Antibody Fv designs against the DRBM domain of Arabidopsis Double-stranded RNA-binding protein 1

The surface this antibody covers is mostly helical, formed by segments near either end of the target sequence, with a little strand and loop alongside. It belongs to the DRBM domain of Double-stranded RNA-binding protein 1 from Arabidopsis thaliana.

Target sequence: LCKNLLQEYAQKMNYAIPLYQCQKVETLGRVTQFTCTVEIGGIKYTGAATRTKKDAEISAGRTALLAIQS

Starting design: VH: EVQLVQSGAEVKKPGSSVKVSCKASGGTFSYHATSWVRQAPGQGLEWMGGIMLFFGSLNYAQKFQGRVTITADESTSTAYMELSSLRSEDTAVYYCARKDQELFKSATSWGQGTLVTVSS VL: NFMLTQPHSVSESPGKTVTISCTRSSGSIGSNDVYWYQQRPGSAPTTVIYRNNKRPSGVPDRFSGSIDSSSNSASLTISGLKTEDEADYYCQSIDDSSESAVFGGGTKLTVL

A model of the two together, with the target as the first chain:
């Protein structure tokens, strides 16, 4: 849902569609995790490390959403 | 550049409510969050909550949950903050604030402040 | 839920440099952007730094912001101090878990 809201916001503000880029990381006992960065309005937001790429994208989107609304 | 104009100072009795308005000029009202921040005499800035119509978001600081109501009217570009069950410690200057989302100049605009005095 | 801790007051002479710290009590300072506000007596706050280290138009380049992950803090640095810089300064960040803005306690800067 955060990703849909960010996309609609970008459209209304005449920004490019939010671009997500994720990277694998290895942390804490060699457990594979992901971090993602979303770019919206020329600003990049990085979410928390998570166990799946999908959750990492959601985390980045939530970070952006909270930054925009506060 | 967005300008925020707040309603005038108020003197209130304990137990009553106050509703402060914040009218925005310029910019697109629904696409920007409006936050409410207060400052008691000699004290620091304290966030109360915020609203952003486009996201349908409405957030309150836990300290004020149950006593504060934040609303907005897109047609008049005006946000409101109502604080109920007033006490003397609610005496403060109440500010609205809004981040400018224009690309490289994301500065916060602040209203002029509204003094609310709660006295018996 | 975290707090942002600032020194209560700092002072320095005109022409010198002062640094005001803003330490985050839990979680990483780098997780959310830090803003800095200047408030002169009797006036509304104004922004002097946004997104950690950027200056709004009209803010002199002698104001700078930085993040230090090792001390888990943000800093506002003001070089070439002028008497007009005498003000209260607040840092602000965002607490993702409570979806709230968090302000530091404020720092009174005296220029002697």
């Amino acid at each position: 849902l955060c990703k849909n809201l960010l996309q609609e916001y970008a459209q209304k503000m005449n920004y490019a569609i939010p671009l997500y880029q994720c990277q694998k990381v290895e942390t804490l006992g060699r457990v594979t995790q992901f971090t993602c960065t979303v770019e919206i309005g020329g600003i990049k937001y990085t979410g928390a490390a998570t166990r799946t790429k999908k959750d990492a994208e959601i985390s980045a989107g939530r970070t952006a959403l909270l930054a925009i609304q506060s | 550049e967005v300008q925020l104009v707040q309603s005038g100072a108020e003197v209130k009795k304990p137990g009553s409510s106050v509703k402060v308005s914040c009218k925005a000029s310029g910019g697109t009202f629904s696409y920007h969050a409006t936050s409410w921040v207060r400052q008691a005499p000699g004290q620091g800035l304290e966030w109360m909550g915020g609203i952003m119509l486009f996201f349908g978001s409405l957030n309150y600081a836990q300290k004020f949950q149950g006593r504060v109501t934040i609303t907005a009217d897109e047609s008049t570009s005006t946000a409101y903050m109502e604080l109920s069950s007033l006490r003397s410690e609610d005496t403060a200057v109440y500010y609205c604030a809004r981040k400018d989302q224009e690309l490289f100049k994301s500065a916060t605009s602040w209203g002029q402040g509204t003094l609310v005095t709660v006295s018996s | 839920n975290f707090m942002l801790t600032q020194p209560h007051s700092v002072s320095e002479s005109p022409g010198k440099t002062v640094t005001i710290s803003c330490t985050r009590s839990s979680g990483s300072i780098g997780s959310n952007d830090v803003y800095w506000y200047q408030q002169r007596p009797g006036s509304a706050p104004t922004t002097v730094i946004y997104r950690n280290n950027k200056r709004p138009s009209g803010v002199p380049d002698r104001f700078s912001g930085s993040i230090d992950s090792s001390s888990n803090s943000a800093s506002l640095t003001i070089s070439g101090l002028k008497t007009e810089d005498e003000a209260d300064y607040y840092c602000q960040s965002i607490d993702d878990s409570s979806e709230s803005a968090v302000f530091g306690g404020g720092t009174k800067l005296t220029v002697l």

All structures and binding outcomes here are computational estimates, and none has been measured. Binder residues carry H: for the heavy chain or L: for the light, and target residues have no prefix. Numbering is sequential along each chain and follows no antibody scheme.

At the start, CDR-H1 and CDR-H2 lie over Tyr9, Gln69 and their neighbours, CDR-H3 meets Ile68 and Ser70, and CDR-L3 reaches Arg62 and Leu66. Each design is made from, and compared with, the best so far, called the incumbent.

1. Problem: H:Ala33 in CDR-H1 rests against Gln69. What does H:Ala33 to Pro do? Solution: It is predicted to strengthen binding, and this design becomes the incumbent. Proline touches both Gln69 and Ser70. Its compact ring may fit the end of the helix while steadying the binder's backbone.

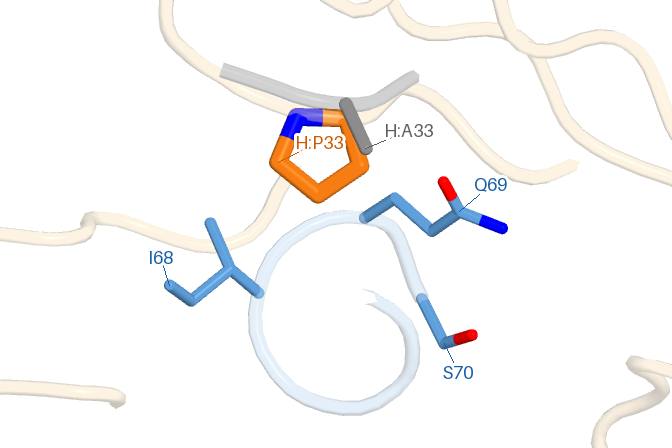
H:Ala33 to Pro, with the old side chain gray, the new one orange, and target residues Ile68, Gln69 and Ser70 blue. Throughout, dashed lines are the polar contacts of just the one model drawn; the description keeps to bonds found in a majority of the models.

2. Problem: In CDR-H3, H:Gln101 hydrogen-bonds with Tyr15 and the Ile68 backbone, H:Leu103 touches Gly41, and H:Phe104 has no lasting contact. What follows from H:Gln101 to His, H:Leu103 to Ile and H:Phe104 to Gly? Solution: The set is predicted to be tolerated, without gain, so the incumbent stays. Histidine bonds to the Ala67 and Ile68 backbones, and isoleucine spans Gly41 and Gly42. Losses elsewhere, including the H:Ser57 bond to Gln69, may cancel these additions.

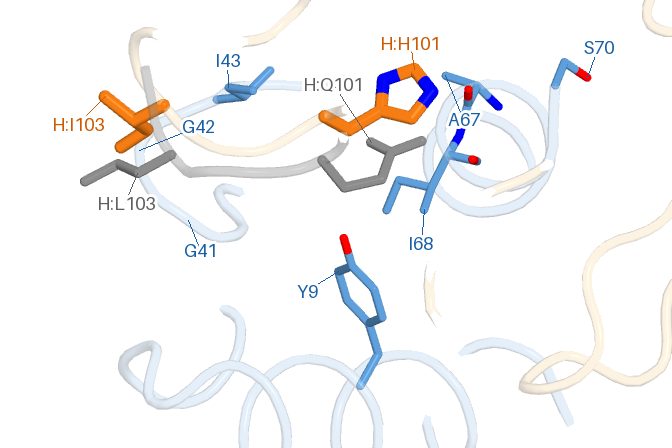
H:Gln101 to His and H:Leu103 to Ile, with Gly41, Gly42, Ala67 and Ile68.

3. Problem: H:Leu103 touches Gly41, while H:Phe104 and CDR-L3's L:Ala101 have no regular partner. How do H:Leu103 to Ile, H:Phe104 to Gly and L:Ala101 to Val fare? Solution: The design is a better predicted binder, and all three substitutions carry forward. Isoleucine stays on Gly41, valine grazes Ser70, and H:Tyr31 loses its backbone bond to Tyr9, which hardly explains the gain. Comparison with design 2 suggests that adding valine or keeping H:Gln101 matters, but neither is isolated.

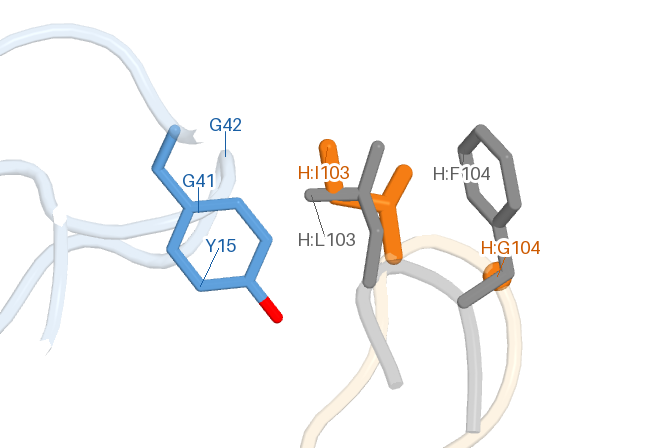
H:Leu103 to Ile and H:Phe104 to Gly near Tyr15, Gly41 and Gly42.

4. Problem: H:Pro33 contacts Gln69 and Ser70, H:Thr34 has no stable contact, and H:Glu102 brushes Met13 and Tyr15. What comes of H:Pro33 to Ala, H:Thr34 to Val and H:Glu102 to Gly? Solution: The design scores slightly below the incumbent. Alanine keeps both of proline's partners, valine and glycine engage nothing, and H:Gln101 loses Tyr15 and Ile68. Removing proline and adding glycine may loosen the loops.

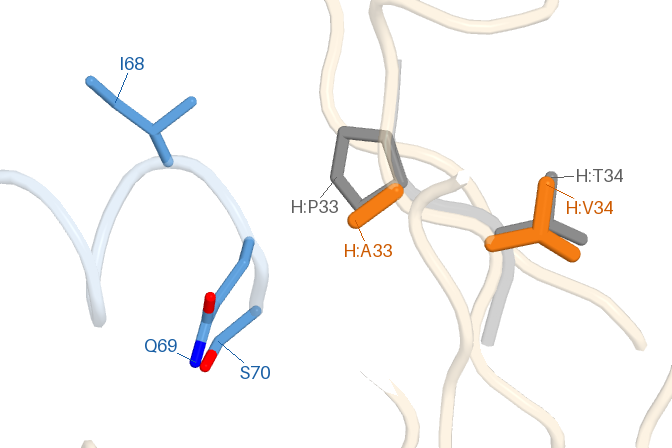
H:Pro33 to Ala and H:Thr34 to Val, with Ile68, Gln69 and Ser70.

5. Problem: H:Phe54 in CDR-H2 lies on Glu8, Tyr9 and Lys12, H:Glu102 skims Met13 and Tyr15, and L:Arg51 in CDR-L2 meets Ile43. What is the effect of H:Phe54 to Met, H:Glu102 to Thr and L:Arg51 to Gly? Solution: Predicted binding is about unchanged, and the incumbent remains. Methionine covers the same residues as the ring, suggesting that a flexible hydrophobic side chain can serve here. Threonine only grazes Tyr15 and glycine gives up Ile43, a loss perhaps offset by new H:Gln101 bonds to Tyr45 and the Ala67 backbone.

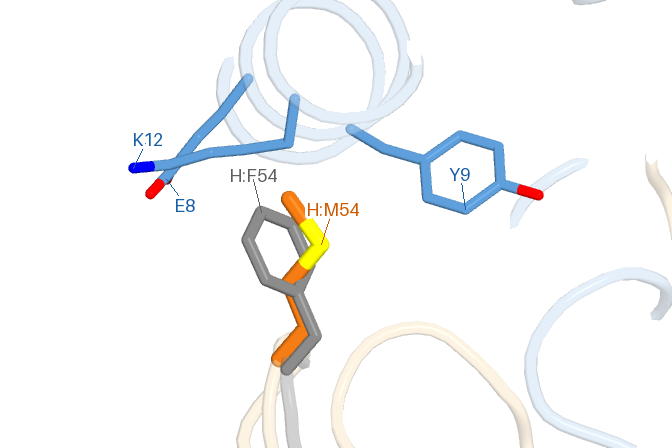
H:Phe54 to Met beside Glu8, Tyr9 and Lys12.

6. Problem: H:Asn59 in CDR-H2 only just reaches Gln69. How does H:Asn59 to Tyr compare? Solution: It is predicted to weaken binding and is dropped. Tyrosine lies against Gln69 and hydrogen-bonds to it, but packing is lost between H:Ser57 and Gln69, H:Phe55 and Ile68, and H:Pro33 and Ser70. The large ring probably gains its contact by displacing its neighbours.

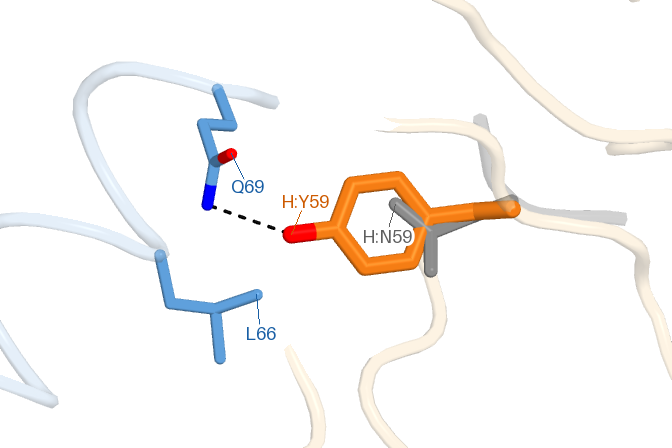
H:Asn59 to Tyr, with Leu66 and Gln69.

7. Problem: H:Ile103 sits against the loop residue Gly41. What happens with H:Ile103 to Lys? Solution: The design scores about level with the incumbent, which is kept. The lysine backbone bonds to Tyr15 and H:Gly104 bonds to Gly41, while packing on Gly41 and that of H:Lys99 on Ser70 disappear. This position seems not to require a hydrophobic side chain.

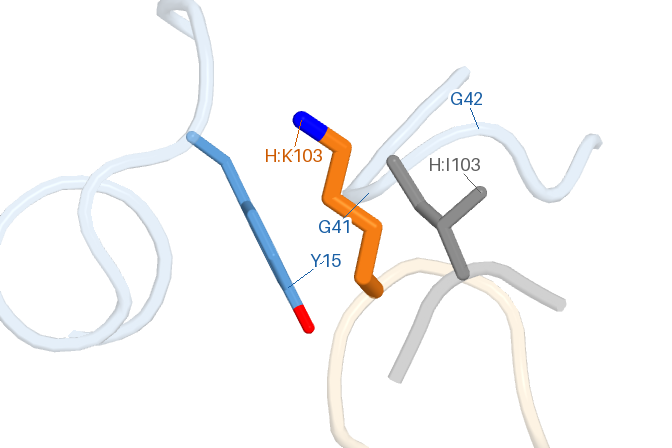
H:Ile103 to Lys near Tyr15, Gly41 and Gly42.

8. Problem: L:Asp96 in CDR-L3 touches Leu66 and bonds through its backbone to Arg62. What does L:Asp96 to Trp bring? Solution: The substitution is predicted to be damaging. Tryptophan contacts Thr63 and Leu66, but the Arg62 bond is gone and several heavy-chain contacts change. A small acidic residue probably suits the surroundings of the arginine better than a bulky ring.

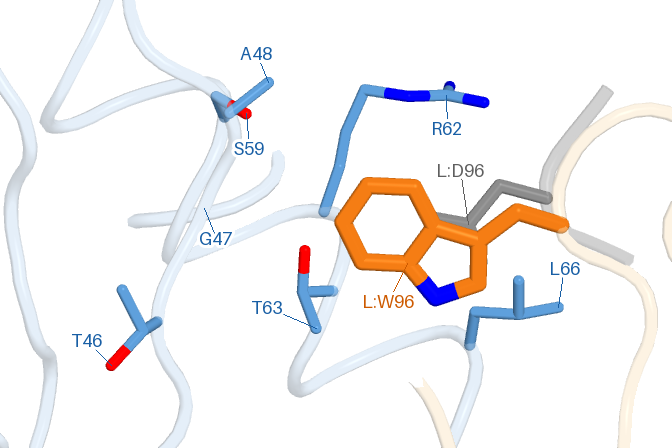
L:Asp96 to Trp, with Arg62, Thr63, Leu66 and nearby target residues.

9. Problem: H:Phe55 in CDR-H2 nestles among Leu5, Tyr9, Leu65, Ile68 and Gln69. L:Ser31 in CDR-L1 grazes Thr63, and L:Ile94 in CDR-L3 touches Ala67 and Ser70. What results from H:Phe55 to Tyr, L:Ser31 to His and L:Ile94 to Trp? Solution: This is a far poorer predicted binder. It cannot be placed reliably on the target, so its contacts are unknown. A hydroxyl in a hydrophobic patch or crowding by the light chain could be responsible.

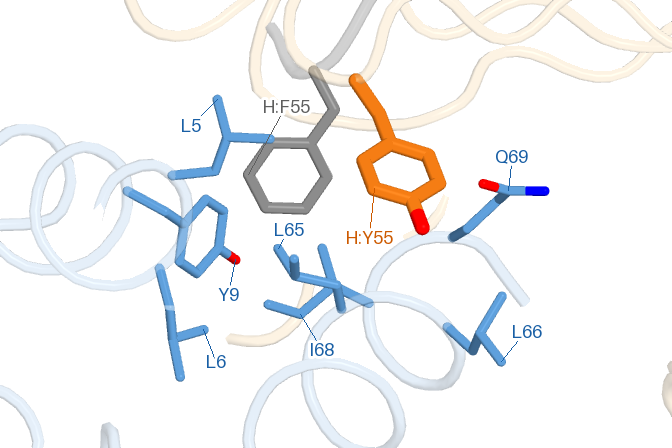
H:Phe55 to Tyr, with Leu5, Tyr9, Leu65 and Ile68.

10. Problem: H:Pro33 lies against Gln69 and Ser70. How does H:Pro33 to Tyr fare? Solution: It is predicted to diminish binding greatly. Tyrosine retains both partners, yet H:Phe55 and H:Gln101 lose their hold on Ile68. The ring likely needs more room than is available and shifts the adjacent loops.

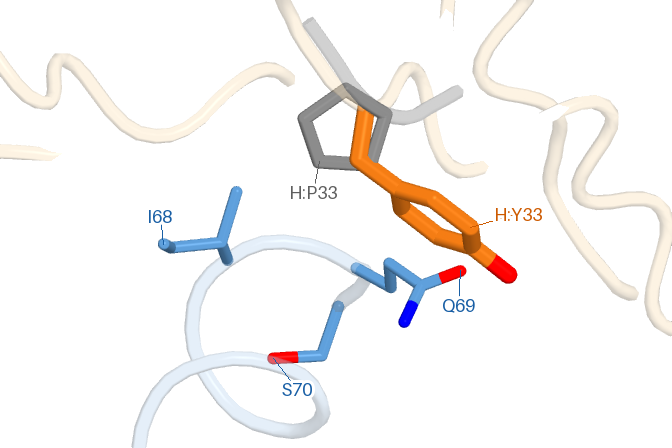
H:Pro33 to Tyr beside Ile68, Gln69 and Ser70.

11. Problem: H:Pro33 meets Gln69 and Ser70, H:Phe55 covers the patch around Tyr9 and Leu65, and H:Ile103 touches Gly41. What about H:Pro33 to Gly, H:Phe55 to Gln and H:Ile103 to Leu? Solution: The design scores far below the incumbent, and no trustworthy bound arrangement emerges. A floppier CDR-H1 and a polar amide facing hydrophobic residues are plausible causes, but they cannot be separated.

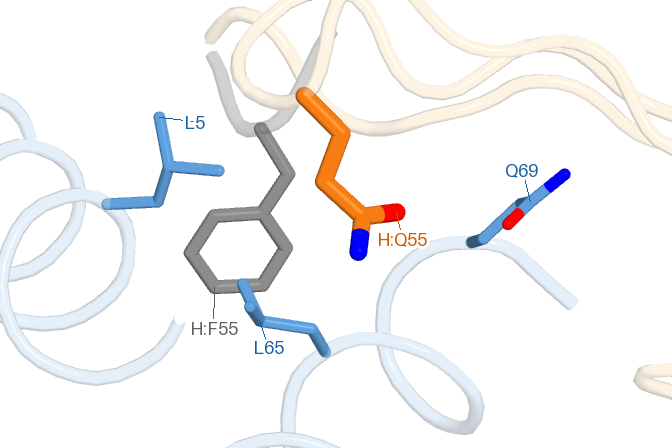
H:Phe55 to Gln near Leu5, Leu65 and Gln69, with the old binder overlaid on the new pose.

12. Problem: H:Glu102 makes glancing contact with Met13 and Tyr15. What does H:Glu102 to Tyr change? Solution: It is predicted to be tolerated but does not displace the incumbent. Tyrosine merely brushes Tyr15 and Gly41, and contacts elsewhere are both gained and lost. The side chain is probably too peripheral to matter much.

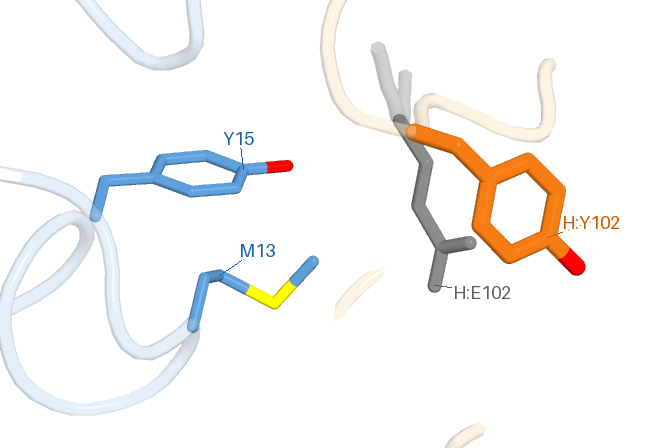
H:Glu102 to Tyr, with Met13 and Tyr15.

13. Problem: H:Ser57 in CDR-H2 rests on Gln69. What is the effect of H:Ser57 to Gln? Solution: A poorer predicted binder results. Glutamine still touches Gln69, while H:Lys99 leaves Ser70 and H:Gly104 gains a backbone bond with Gly41. These contacts give no clear explanation, though a short side chain may fit more easily.

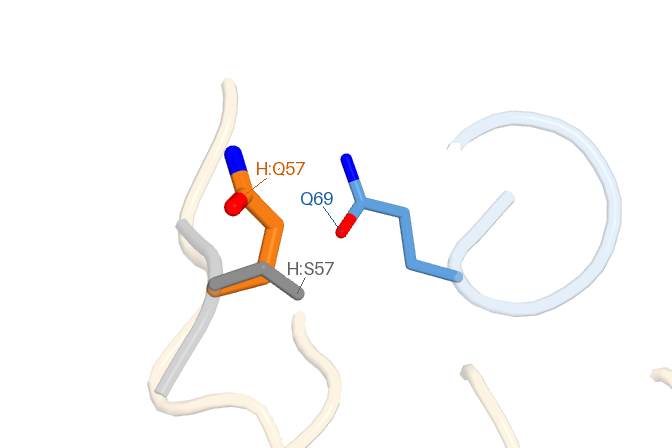
H:Ser57 to Gln beside target residue Gln69.

14. Problem: With H:Pro33 against Gln69 and Ser70, what follows from H:Pro33 to Trp? Solution: The substitution is predicted to be severely damaging. Tryptophan touches the same pair, but H:Met52 loses Gln69, H:Phe54 loses Lys12 and H:Phe55 loses Ile68. As with tyrosine, bulk here appears to lever CDR-H2 out of place.

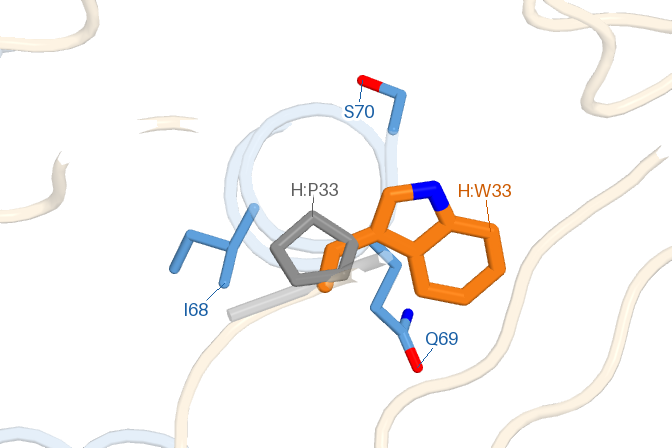
H:Pro33 to Trp, with Ile68, Gln69 and Ser70.

15. Problem: H:Phe55 contacts Leu5, Tyr9, Leu65, Ile68 and Gln69. How does H:Phe55 to Trp compare? Solution: It is predicted to boost binding and gives the new incumbent. Tryptophan keeps all those partners, adds Leu6 and hydrogen-bonds to the Leu5 backbone, while L:Asp96 gains a bond to Thr63. The indole likely fills the hydrophobic patch between the helices more completely, with its NH serving as a donor.

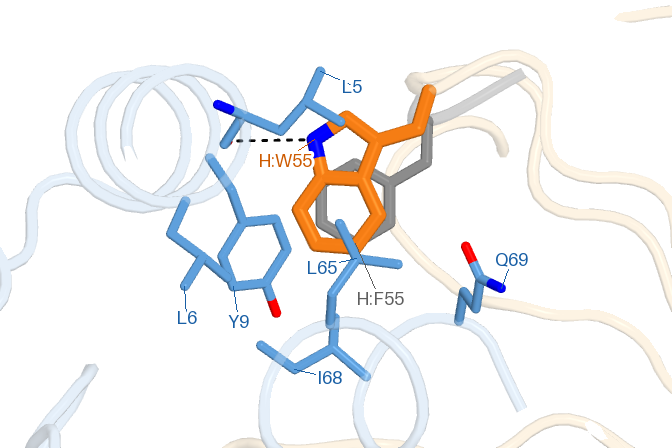
H:Phe55 to Trp among Leu5, Leu6, Tyr9, Leu65, Ile68 and Gln69.

16. Problem: H:Phe54 lies on Glu8, Tyr9 and Lys12, H:Trp55 bridges the helices, and L:Asn32 in CDR-L1 skims Thr63. What comes of H:Phe54 to Trp, H:Trp55 to Tyr and L:Asn32 to Leu? Solution: Together they are predicted to weaken binding sharply, and the modelled complex is too uncertain to interpret. Design 9 also carries H:Tyr55, which casts suspicion on that residue, but it is never tested alone.

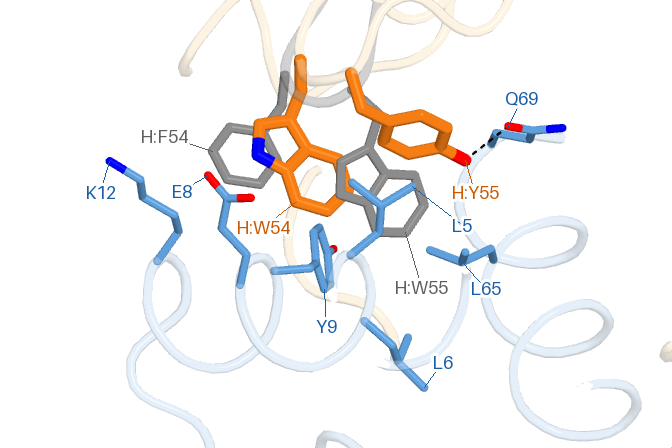
H:Trp55 to Tyr and H:Phe54 to Trp, with Leu5, Glu8, Tyr9, Lys12 and Leu65.

17. Problem: H:Met52 touches Tyr9, Ile68 and Gln69, beside H:Phe54 on the first helix and H:Trp55 across both. How do H:Met52 to His, H:Phe54 to Leu and H:Trp55 to Met fare? Solution: The design scores below the incumbent. Histidine lacks the Tyr9 contact, leucine trades Glu8 for Met13, and the new methionine misses Leu5 and Leu6. Thinner coverage of the first helix is a likely cause.

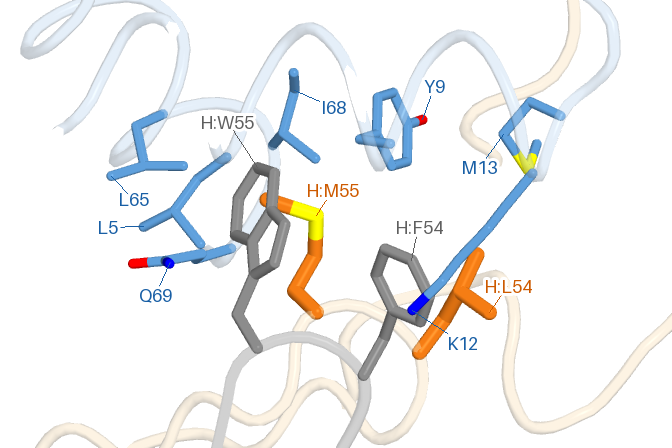
H:Trp55 to Met and H:Phe54 to Leu, with Leu5, Tyr9, Lys12, Met13 and Leu65.

18. Problem: H:Trp55 bonds to the Leu5 backbone and contacts both helices. What does H:Trp55 to Met do alone? Solution: It is predicted to diminish binding greatly. Methionine reaches only Tyr9 and Leu65, and the bonds from H:Ser57 to Gln69 and L:Asp96 to Thr63 vanish. The patch seems to need a broad ring as well as hydrophobicity. The milder loss in design 17 suggests that its other substitutions partly compensate.

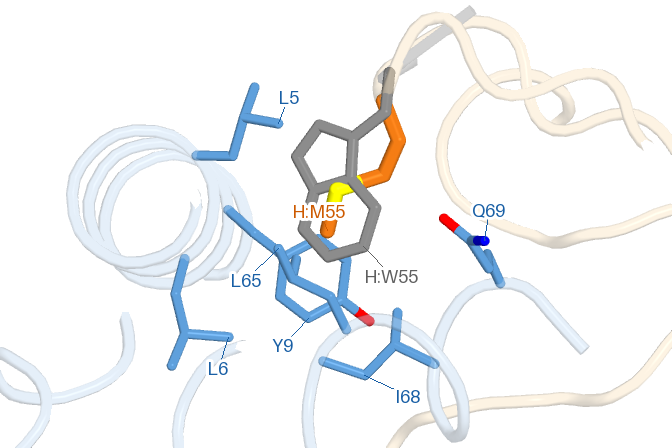
H:Trp55 to Met among Leu5, Leu6, Tyr9, Leu65, Ile68 and Gln69.

19. Problem: In CDR-H1, H:Tyr31 rests on Lys12 and Met13 and H:His32 grazes Met13, while H:Trp55 occupies the patch between the helices. What results from H:Tyr31 to Leu, H:His32 to Lys and H:Trp55 to Thr? Solution: The design is a much poorer predicted binder. Leucine keeps its predecessor's partners and adds Tyr9, lysine finds none, and threonine only touches Leu5 and bonds to Gln69. Losing the indole probably contributes, as in design 18, although the other substitutions may too.

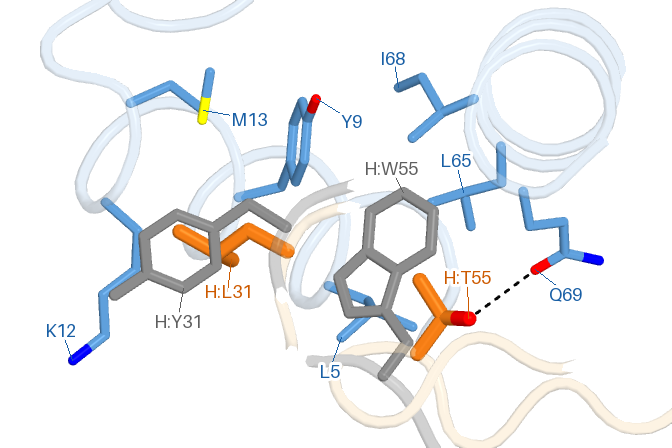
H:Trp55 to Thr and H:Tyr31 to Leu, with Leu5, Tyr9, Lys12, Met13 and Gln69.

The best overall is design 15, which combines H:Ala33 to Pro, H:Phe55 to Trp, H:Leu103 to Ile, H:Phe104 to Gly and L:Ala101 to Val. It is a far better predicted binder than the start, and its interface is modelled with moderate confidence.

Final design: VH: EVQLVQSGAEVKKPGSSVKVSCKASGGTFSYHPTSWVRQAPGQGLEWMGGIMLFWGSLNYAQKFQGRVTITADESTSTAYMELSSLRSEDTAVYYCARKDQEIGKSATSWGQGTLVTVSS VL: NFMLTQPHSVSESPGKTVTISCTRSSGSIGSNDVYWYQQRPGSAPTTVIYRNNKRPSGVPDRFSGSIDSSSNSASLTISGLKTEDEADYYCQSIDDSSESVVFGGGTKLTVL

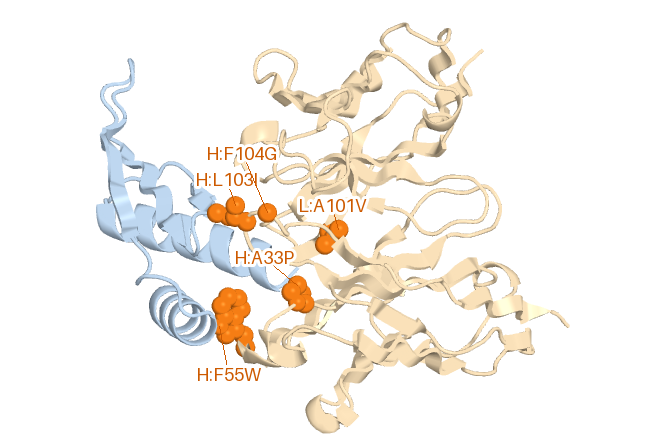
The whole final complex, with the target pale blue, the binder pale orange and the side chains that differ from the start as orange spheres.

For this target, the predictions favor a broad aromatic side chain on the patch formed by Leu5, Leu6, Tyr9, Leu65 and Ile68. H:Trp55 serves best, flanked by hydrophobic H:Met52 and H:Phe54. Around Gln69 and Ser70 they favor compact residues, namely H:Pro33, H:Ser57 and H:Asn59. The best model also keeps polar H:Gln101 on the Ile68 backbone, hydrophobic L:Ile94 on Ala67, and acidic L:Asp96 and L:Glu99 by Arg62, with which L:Glu99 forms a salt bridge. H:Glu102 and H:Ile103 appear more forgiving.

The predictions disfavor slimmer or more polar replacements for H:Trp55, a longer side chain at H:Ser57, and large rings in place of H:Pro33, H:Asn59 or L:Asp96, where keeping or adding a local contact comes with losses elsewhere.